# Nanobody mutations at a loop and helix surface of histidinol-phosphatase

The binder covers a patch of a bacterial histidinol-phosphatase formed by two stretches of loop and an adjoining helix. This surface mixes aromatic and aliphatic side chains with acidic and basic ones. All structures, and every gain, loss or lack of change described here, come from computation rather than experiment.

Target sequence: MTSYHVHSRWSDGAATIEEIVREAERLGLEEIGISDHLVLYPYGSHIEWSMPVDRLGEYVDEVLAASRFARSARVRLGIEVDYLPETIESVRELLRPYPFDYVIGSVHFIDGFPVDEHRRYWDTLSPEMVNETWRGYYARVADMARSRVFDIAAHLDLPKKFGHSPTADLSEEVHAVLDAVAASDMAIEINTSGWHQPANEAYPAPWIIRAARSREVPIVITADAHNPKYLIRGYGDAHKLAREAGHTAVARYHLRKRLSVPI

Starting nanobody sequence: EVQLQESGGGLVQAGGSLRLSCAASGRTSSIFHMGWFRQAPGKEREFVAEIISGGVFTYYADSVKGRFTISRDNAKNTVYLQMNSLKPEDTAVYYCAASSRPLDDADYWGQGTQVTVSS

Modelled complex:
Amino acid sequence: MTSYHVHSRWSDGAATIEEIVREAERLGLEEIGISDHLVLYPYGSHIEWSMPVDRLGEYVDEVLAASRFARSARVRLGIEVDYLPETIESVRELLRPYPFDYVIGSVHFIDGFPVDEHRRYWDTLSPEMVNETWRGYYARVADMARSRVFDIAAHLDLPKKFGHSPTADLSEEVHAVLDAVAASDMAIEINTSGWHQPANEAYPAPWIIRAARSREVPIVITADAHNPKYLIRGYGDAHKLAREAGHTAVARYHLRKRLSVPI
Amino acid sequence: EVQLQESGGGLVQAGGSLRLSCAASGRTSSIFHMGWFRQAPGKEREFVAEIISGGVFTYYADSVKGRFTISRDNAKNTVYLQMNSLKPEDTAVYYCAASSRPLDDADYWGQGTQVTVSS
Repeated sequence: MTSYHVHSRWSDGAATIEEIVREAERLGLEEIGISDHLVLYPYGSHIEWSMPVDRLGEYVDEVLAASRFARSARVRLGIEVDYLPETIESVRELLRPYPFDYVIGSVHFIDGFPVDEHRRYWDTLSPEMVNETWRGYYARVADMARSRVFDIAAHLDLPKKFGHSPTADLSEEVHAVLDAVAASDMAIEINTSGWHQPANEAYPAPWIIRAARSREVPIVITADAHNPKYLIRGYGDAHKLAREAGHTAVARYHLRKRLSVPI
Repeated sequence: EVQLQESGGGLVQAGGSLRLSCAASGRTSSIFHMGWFRQAPGKEREFVAEIISGGVFTYYADSVKGRFTISRDNAKNTVYLQMNSLKPEDTAVYYCAASSRPLDDADYWGQGTQVTVSS
């Protein structure tokens, strides 16, 4: 069992990397990946919930040091990177010198719209504006996949977080995302944190998990843990979703190479 | 350690326009949200408008939507409120606010600038 979507105090998590690794070992995890936020924002502002961009090397060093400290769990070097069209090429160069095991790609901004920051920004949108925002989100995720910077696409239907579902049928947009993910040899995550949001549903919805299977897109089960007590929260239900969609394996990563492990 | 300085208030006739400015100085990289609140005599301070993420996304109170426009000049760390089709009920002291989080409880406030709309 692995946990690959995990935040420490390097970004917006509650615990040190050491505390996270200790809890992973207590739980008997085979692998624990640290994947703090990195946002290279194009307008000069520091994103408060991101690690300091100029301290990326220190983050990497601390994760690698924890792998030497760990006794029973394999510590993996990960990162959760925001896709922003303006800065993605700078991000590609910034990551190049480090021995990442995996890179998670996320879309938290659409032309400055903060997708999951607060429900009020969605509450003021008309139903048609909600649909257009969802279309823009899926288009941006597909572009993220085509960039080929990332190994894992995070929370594919994140815009549902506060309960704002599209009224339009966006199946074609989702299929385009999954086609781009497949063409770029990426996995998607089944992210259990959605069950603990107003959406009350894992990311992504079950039909998208099935659509990923039909394209042979690999999956990773994650908790998006910001506190060590949540490292495997909801994994039982997520394994059930994966099996019901026809998935027989989950992905693991070492130095950007994907391995398939039976579930 | 963020200072906010408002300007541009004044007296205007109903139907007129005013443009408020708010210049931010200090550790401005720590502010992601900027916006405006207003307080009329004897009333509580109320939200007017917010600009987010380097000036692209905006959010307005219903009472000003369509009449007011917030914008931001990132090079100057300055936020503007263009107030059109002003009504006497827009009369208030207008406060600039800034925060690293949504403006429900802003971290930094300006001193305020008076806007008076005569009928």

Residues are numbered sequentially along each chain, without an antibody numbering scheme. On the target, one loop runs through Tyr41 to Glu48, another through Phe109 to His118, and the helix carries Arg120, Tyr121 and Thr124. All mutations are in the binder, and each variant is made from, and compared with, the best design so far.

## CDR1 and CDR2 against the target loops

The first variant combines Ser29Pro and Phe32Tyr in CDR1. Ser29 makes a backbone-to-backbone hydrogen bond with target His46, while Phe32 rests against target Tyr41, Ile47 and Phe109. The pair is predicted to impair binding severely and is dropped. No reliable bound structure emerges. Proline restricts the backbone and lacks an amide hydrogen, and tyrosine brings a hydroxyl into a hydrophobic patch, so either could be responsible.

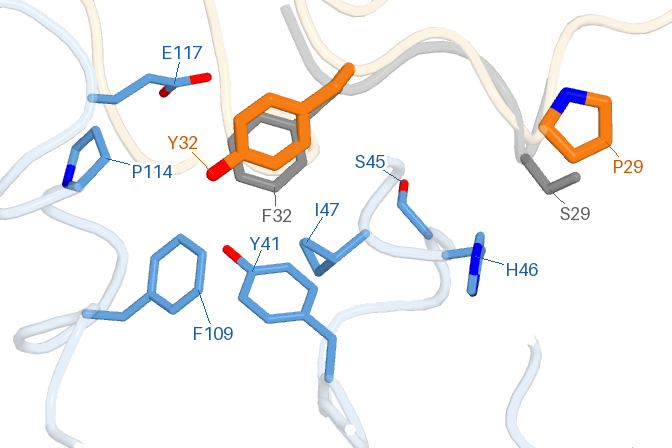
Phe32Tyr and Ser29Pro near target Tyr41, His46, Ile47 and Phe109, with old side chains in gray, new ones in orange and target residues in blue. Here and below, any dashes link polar atoms that lie close in one sampled model; the text follows the consensus of the predictions, so the two can differ.

Ile52Glu, Ser53Asp and Leu103Ser come next. Ile52 lies against target Pro114 and Tyr121, Ser53 hydrogen-bonds to target Tyr41 and the Gly112 backbone, and Leu103 only grazes target Arg120. This set is predicted to be very harmful and is not kept. The binder cannot be placed with confidence, perhaps because the new carboxylates would sit among nonpolar groups and near the target's acidic Glu117.

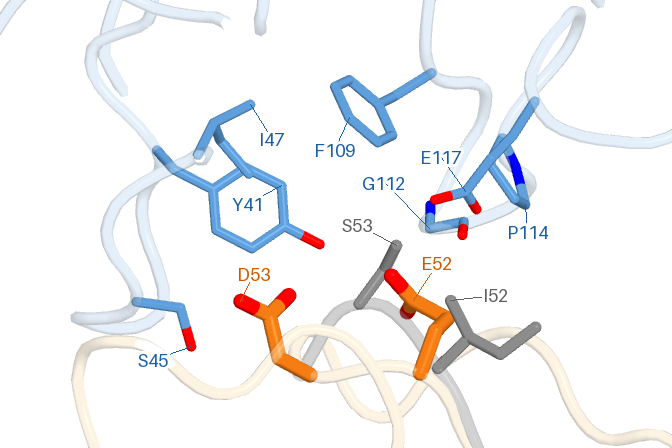
Ser53Asp and Ile52Glu overlaid on the earlier design's pose, near target Tyr41, Gly112, Pro114 and Glu117.

## CDR3 at the start of the helix

Asp104Leu replaces a CDR3 residue that forms a salt bridge with target Arg120. It is predicted to improve binding and is carried forward. Leu104 packs against target His118 and Arg120, suggesting that covering the histidine ring and the arginine's aliphatic stem is worth more than the ion pair. Contacts also shift elsewhere, with binder Pro102 gaining target Tyr121 as His33 and Ile52 lose it.

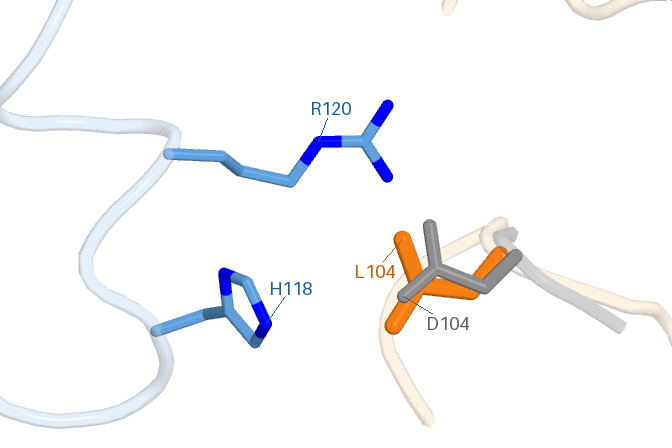
Asp104Leu beside target His118 and Arg120.

The next variant pairs Ser53Gly with Pro102Val. Ser53 now hydrogen-bonds to target Ser45 and the Tyr43 backbone, and Pro102 contacts target Glu117, His118 and Tyr121. Together the mutations are predicted to be helpful, and both are retained. Gly53 merely brushes Tyr41, whereas Val102 makes a backbone hydrogen bond to Glu117 and packs against His118, Arg120 and Tyr121. The amide hydrogen freed by removing proline is a plausible source of the gain, although neither mutation is tested alone.

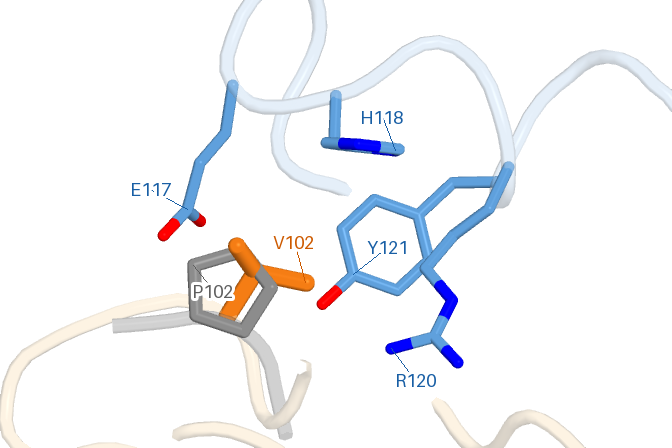
Pro102Val among target Glu117, His118, Arg120 and Tyr121.

## The rim around target His46 and Glu48

Ser29Asn, Gly54Ala and Leu103Asp are introduced together. Ser29 holds its backbone bond to target His46, Gly54 lightly touches target Tyr41 and Tyr43, and the Leu103 backbone hydrogen-bonds to target Arg120. The combination is predicted to impair binding greatly and is discarded. With no dependable model of the complex, the cause is unclear, though alanine might distort a CDR2 turn that relies on glycine's flexibility.

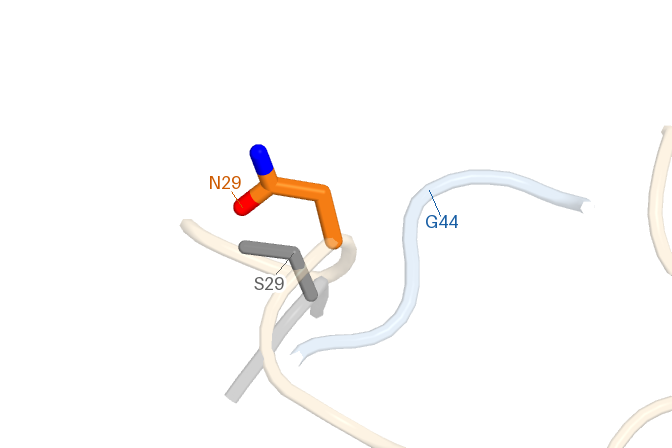
Ser29Asn overlaid on the earlier design's pose, near target Gly44.

Another variant carries Ser29Asp, Val56Ser and Ser100Pro. The original residues meet target His46 (through the backbone), Asp111 and Glu48, respectively. These mutations are predicted to improve binding, and all three join the best design so far. Each new residue keeps its predecessor's partner, so the contacts do not explain the gain. Proline may stiffen CDR3, and serine may suit an acidic neighbor better than valine does.

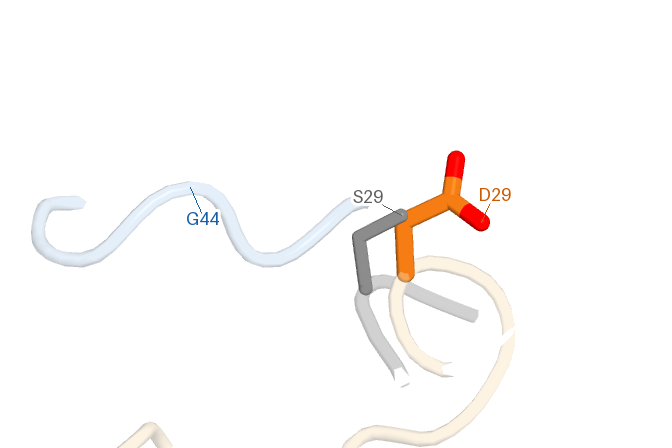
Ser29Asp near target Gly44.

Ile31Val shortens a CDR1 side chain that has no consistent contact with the target. Even so, it is predicted to be very harmful and is left out. The model gives no trustworthy binding pose. Ile31 may help shape its own loop, but the interface offers no direct explanation.

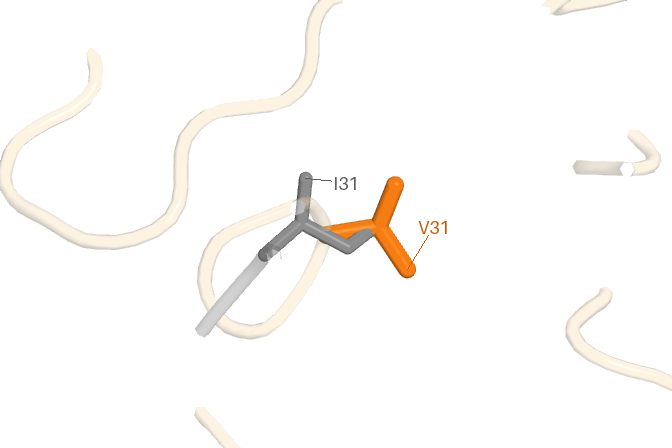
Ile31Val overlaid on the earlier design's pose, with no target residue near enough to show.

## The central aromatic surface

Ile52Leu moves the branch point of a side chain lying against target Pro114 and Tyr121. This mutation is predicted to impair binding sharply and is not adopted. No convincing complex forms. Since the two residues match in size and hydrophobicity, shape or backbone preference probably matters in this setting.

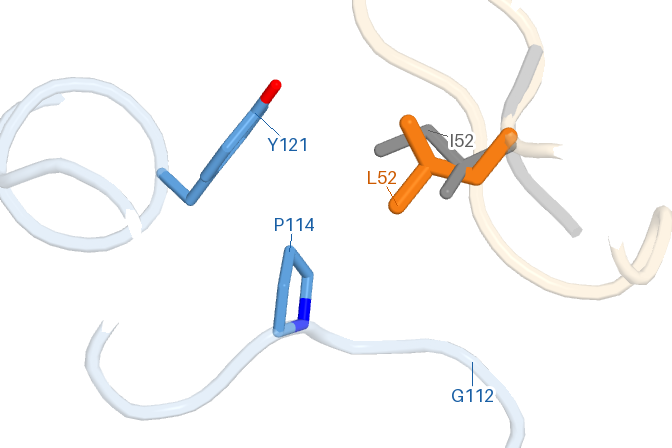
Ile52Leu overlaid on the earlier design's pose, near target Gly112, Pro114 and Tyr121.

Phe32Tyr returns, now with Phe57Arg and Leu104Tyr. Phe32 contacts target Tyr41, Ser45, Ile47 and Phe109, Phe57 spans target Gly112, Phe113, Pro114 and Tyr121, and Leu104 covers target His118 and Arg120. The variant is predicted to be highly harmful and is set aside. Its position on the target is uncertain. Every mutation adds polarity to a nonpolar contact, and although both variants containing Tyr32 fare badly, neither isolates it.

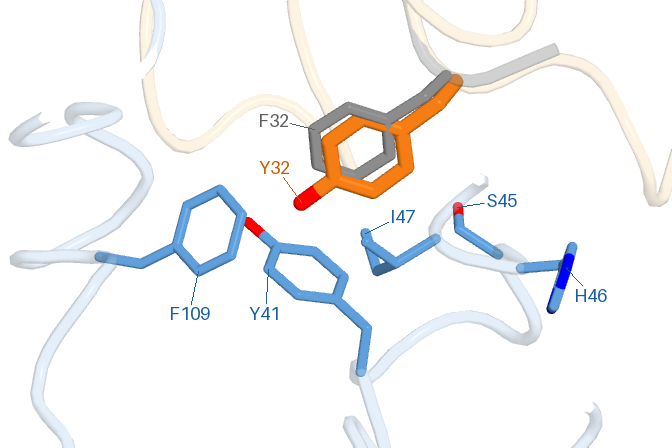
Phe32Tyr overlaid on the earlier design's pose, near target Tyr41, Ser45, Ile47 and Phe109.

His33Val and Pro100Phe alter the residues that hydrogen-bond to target Glu117 and pack against target Glu48, respectively. The two are predicted to impair binding heavily, and neither is kept. A bound arrangement cannot be modelled reliably. Valine cannot replace histidine's side-chain hydrogen bond, and phenylalanine may be too bulky for the proline's place.

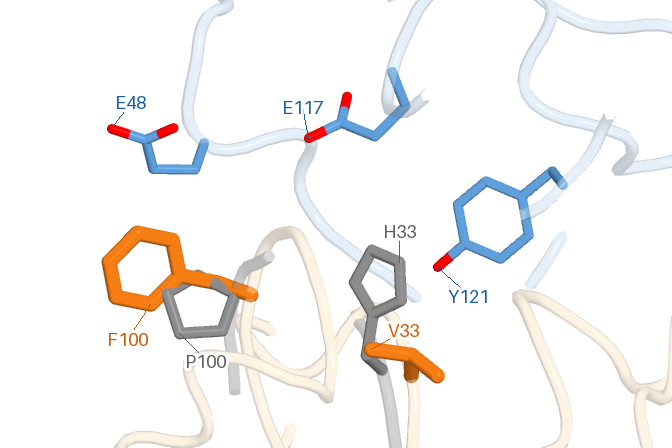
Pro100Phe and His33Val near target Glu48, Glu117 and Tyr121.

## Position 53 and its neighbors

Phe32Thr, Gly53Tyr and Arg101Lys form the next variant. Phe32 occupies the target patch around Tyr41, Ile47 and Phe109, Gly53 hardly reaches Tyr41, and Arg101 makes a salt bridge with target Glu48. This combination is predicted to be helpful and becomes the best design so far. Tyr53 packs against Tyr41, Ile47, Phe109 and Pro114 and hydrogen-bonds to Glu117, while Thr32 and Lys101 make only glancing contacts and the salt bridge disappears. The aromatic ring on this patch now comes from CDR2 instead of CDR1, with the smaller Thr32 probably making room.

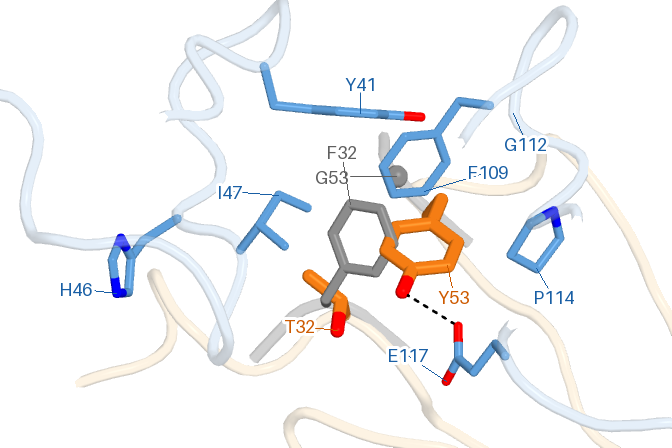
Gly53Tyr and Phe32Thr near target Tyr41, Ile47, Phe109, Pro114 and Glu117.

Ile31Val and Ile52Leu are then combined with Tyr53Val. Ile31 has no stable target partner, Ile52 meets target Pro114 and Tyr121, and Tyr53 fills the hydrophobic patch while bonding to target Glu117. The set is predicted to be harmless but brings no clear gain, so it is not carried forward. Val53 lies against target Tyr41, Tyr43 and Ser45, Leu52 keeps Pro114, and Val31 brushes Ser45. Binder Ser56 gains a hydrogen bond to the target Asp111 backbone and Phe57 regains Pro114, so a resettling of CDR2 may offset the lost ring.

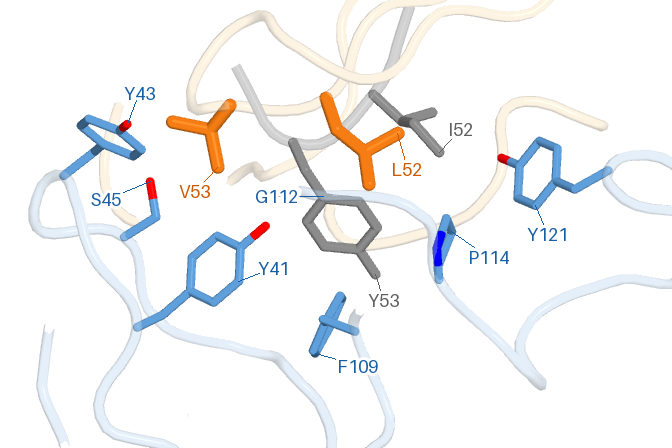
Tyr53Val and Ile52Leu near target Tyr41, Tyr43, Ser45, Pro114 and Tyr121.

Ile31Val and Ile52Leu are also tried with Tyr53 left in place, again changing a residue without steady contacts and one that meets target Pro114 and Tyr121. Here they are predicted to impair binding strongly and are dropped. Leu52 keeps both partners and Val31 skims target Ser45, so the contacts do not account for the loss. Leucine may fit at position 52 only in certain surroundings, such as beside Val53.

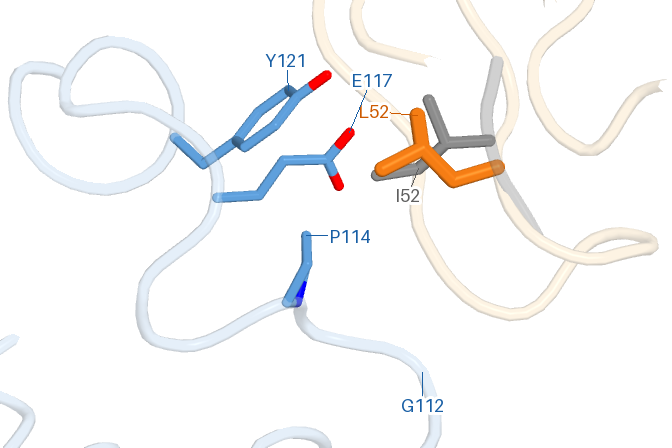
Ile52Leu near target Gly112, Pro114, Glu117 and Tyr121.

Tyr53Phe and Phe57Leu change two CDR2 aromatics. Tyr53 bonds to target Glu117 from the hydrophobic patch, and Phe57 rests on target Phe113, Tyr121, Thr124 and Leu125. The pair is predicted to be very harmful and is not retained. No credible pose results. Losing the tyrosine hydroxyl, the broad ring at position 57, or both could be the reason.

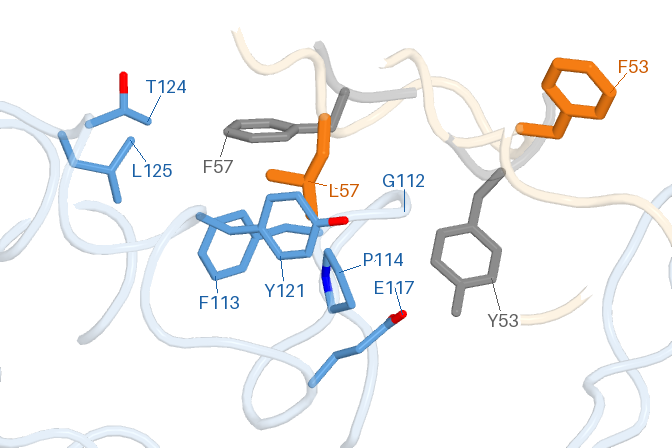
Tyr53Phe and Phe57Leu overlaid on the earlier design's pose, near target Phe113, Glu117, Tyr121 and Leu125.

Tyr53Val alone removes the ring that contacts target Tyr41, Ile47, Phe109, Pro114 and Glu117. It is predicted to impair binding, so tyrosine stays. Val53 offers only a backbone hydrogen bond to Tyr41, and binder Ser56 loses its contact with target Gly112. The loss supports a contribution from the Tyr53 side chain. It also shows that effects here do not add up, since Tyr53Val and the Ile31Val–Ile52Leu pair are each predicted to be harmful apart, yet harmless together.

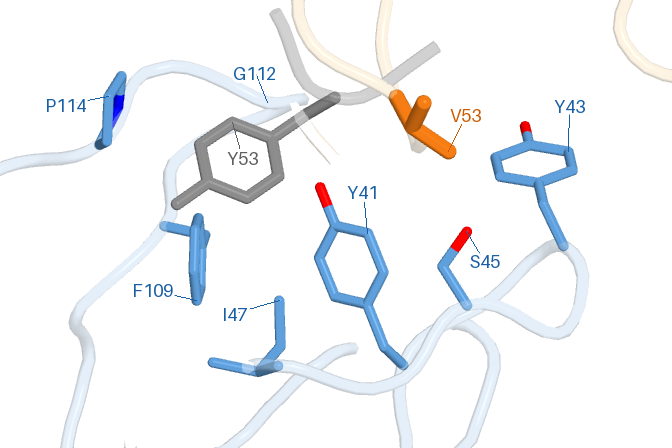
Tyr53Val near target Tyr41, Ile47, Phe109 and Pro114.

## The whole interface

The best design overall carries Ser29Asp, Phe32Thr, Ser53Tyr, Val56Ser, Ser100Pro, Arg101Lys, Pro102Val and Asp104Leu. It is predicted to bind far better than the starting nanobody, and its interface is modelled with confidence.

Final nanobody sequence: EVQLQESGGGLVQAGGSLRLSCAASGRTDSITHMGWFRQAPGKEREFVAEIIYGGSFTYYADSVKGRFTISRDNAKNTVYLQMNSLKPEDTAVYYCAASPKVLLDADYWGQGTQVTVSS

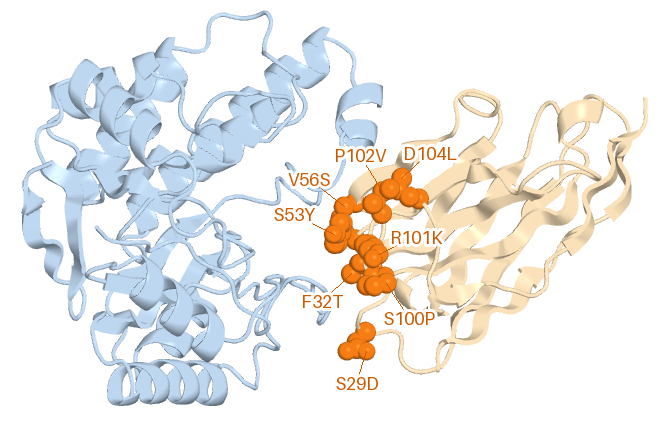
The final complex, with the target in pale blue, the binder in pale orange and side chains that differ from the start as orange spheres.

The predictions favor an aromatic ring on the target's Tyr41, Ile47 and Phe109 patch, best supplied by binder Tyr53 alongside a small residue at position 32. Target Glu117 is met by hydrogen bonds from Tyr53, His33 and the Val102 backbone. Around target Tyr121, the preferred design keeps branched Ile52, aromatic Phe57 and Tyr59, and Glu50, which hydrogen-bonds to that tyrosine and pairs with target Arg120. Near target His118, aliphatic side chains at positions 102 and 104 are favored, even at the cost of the Asp104 salt bridge. At the rim, binder position 29 holds target His46 through its backbone, and compact Pro100 rests on Glu48.

The predictions disfavor isolated changes to Ile31 or Ile52, even conservative ones, and valine alone in place of Tyr53. On the weaker evidence of combined mutations, they also argue against charges at positions 52, 53 and 57, polar residues at 103, tyrosine at 32, a bulky residue at 100 and removal of the hydrogen bonds to target Glu117.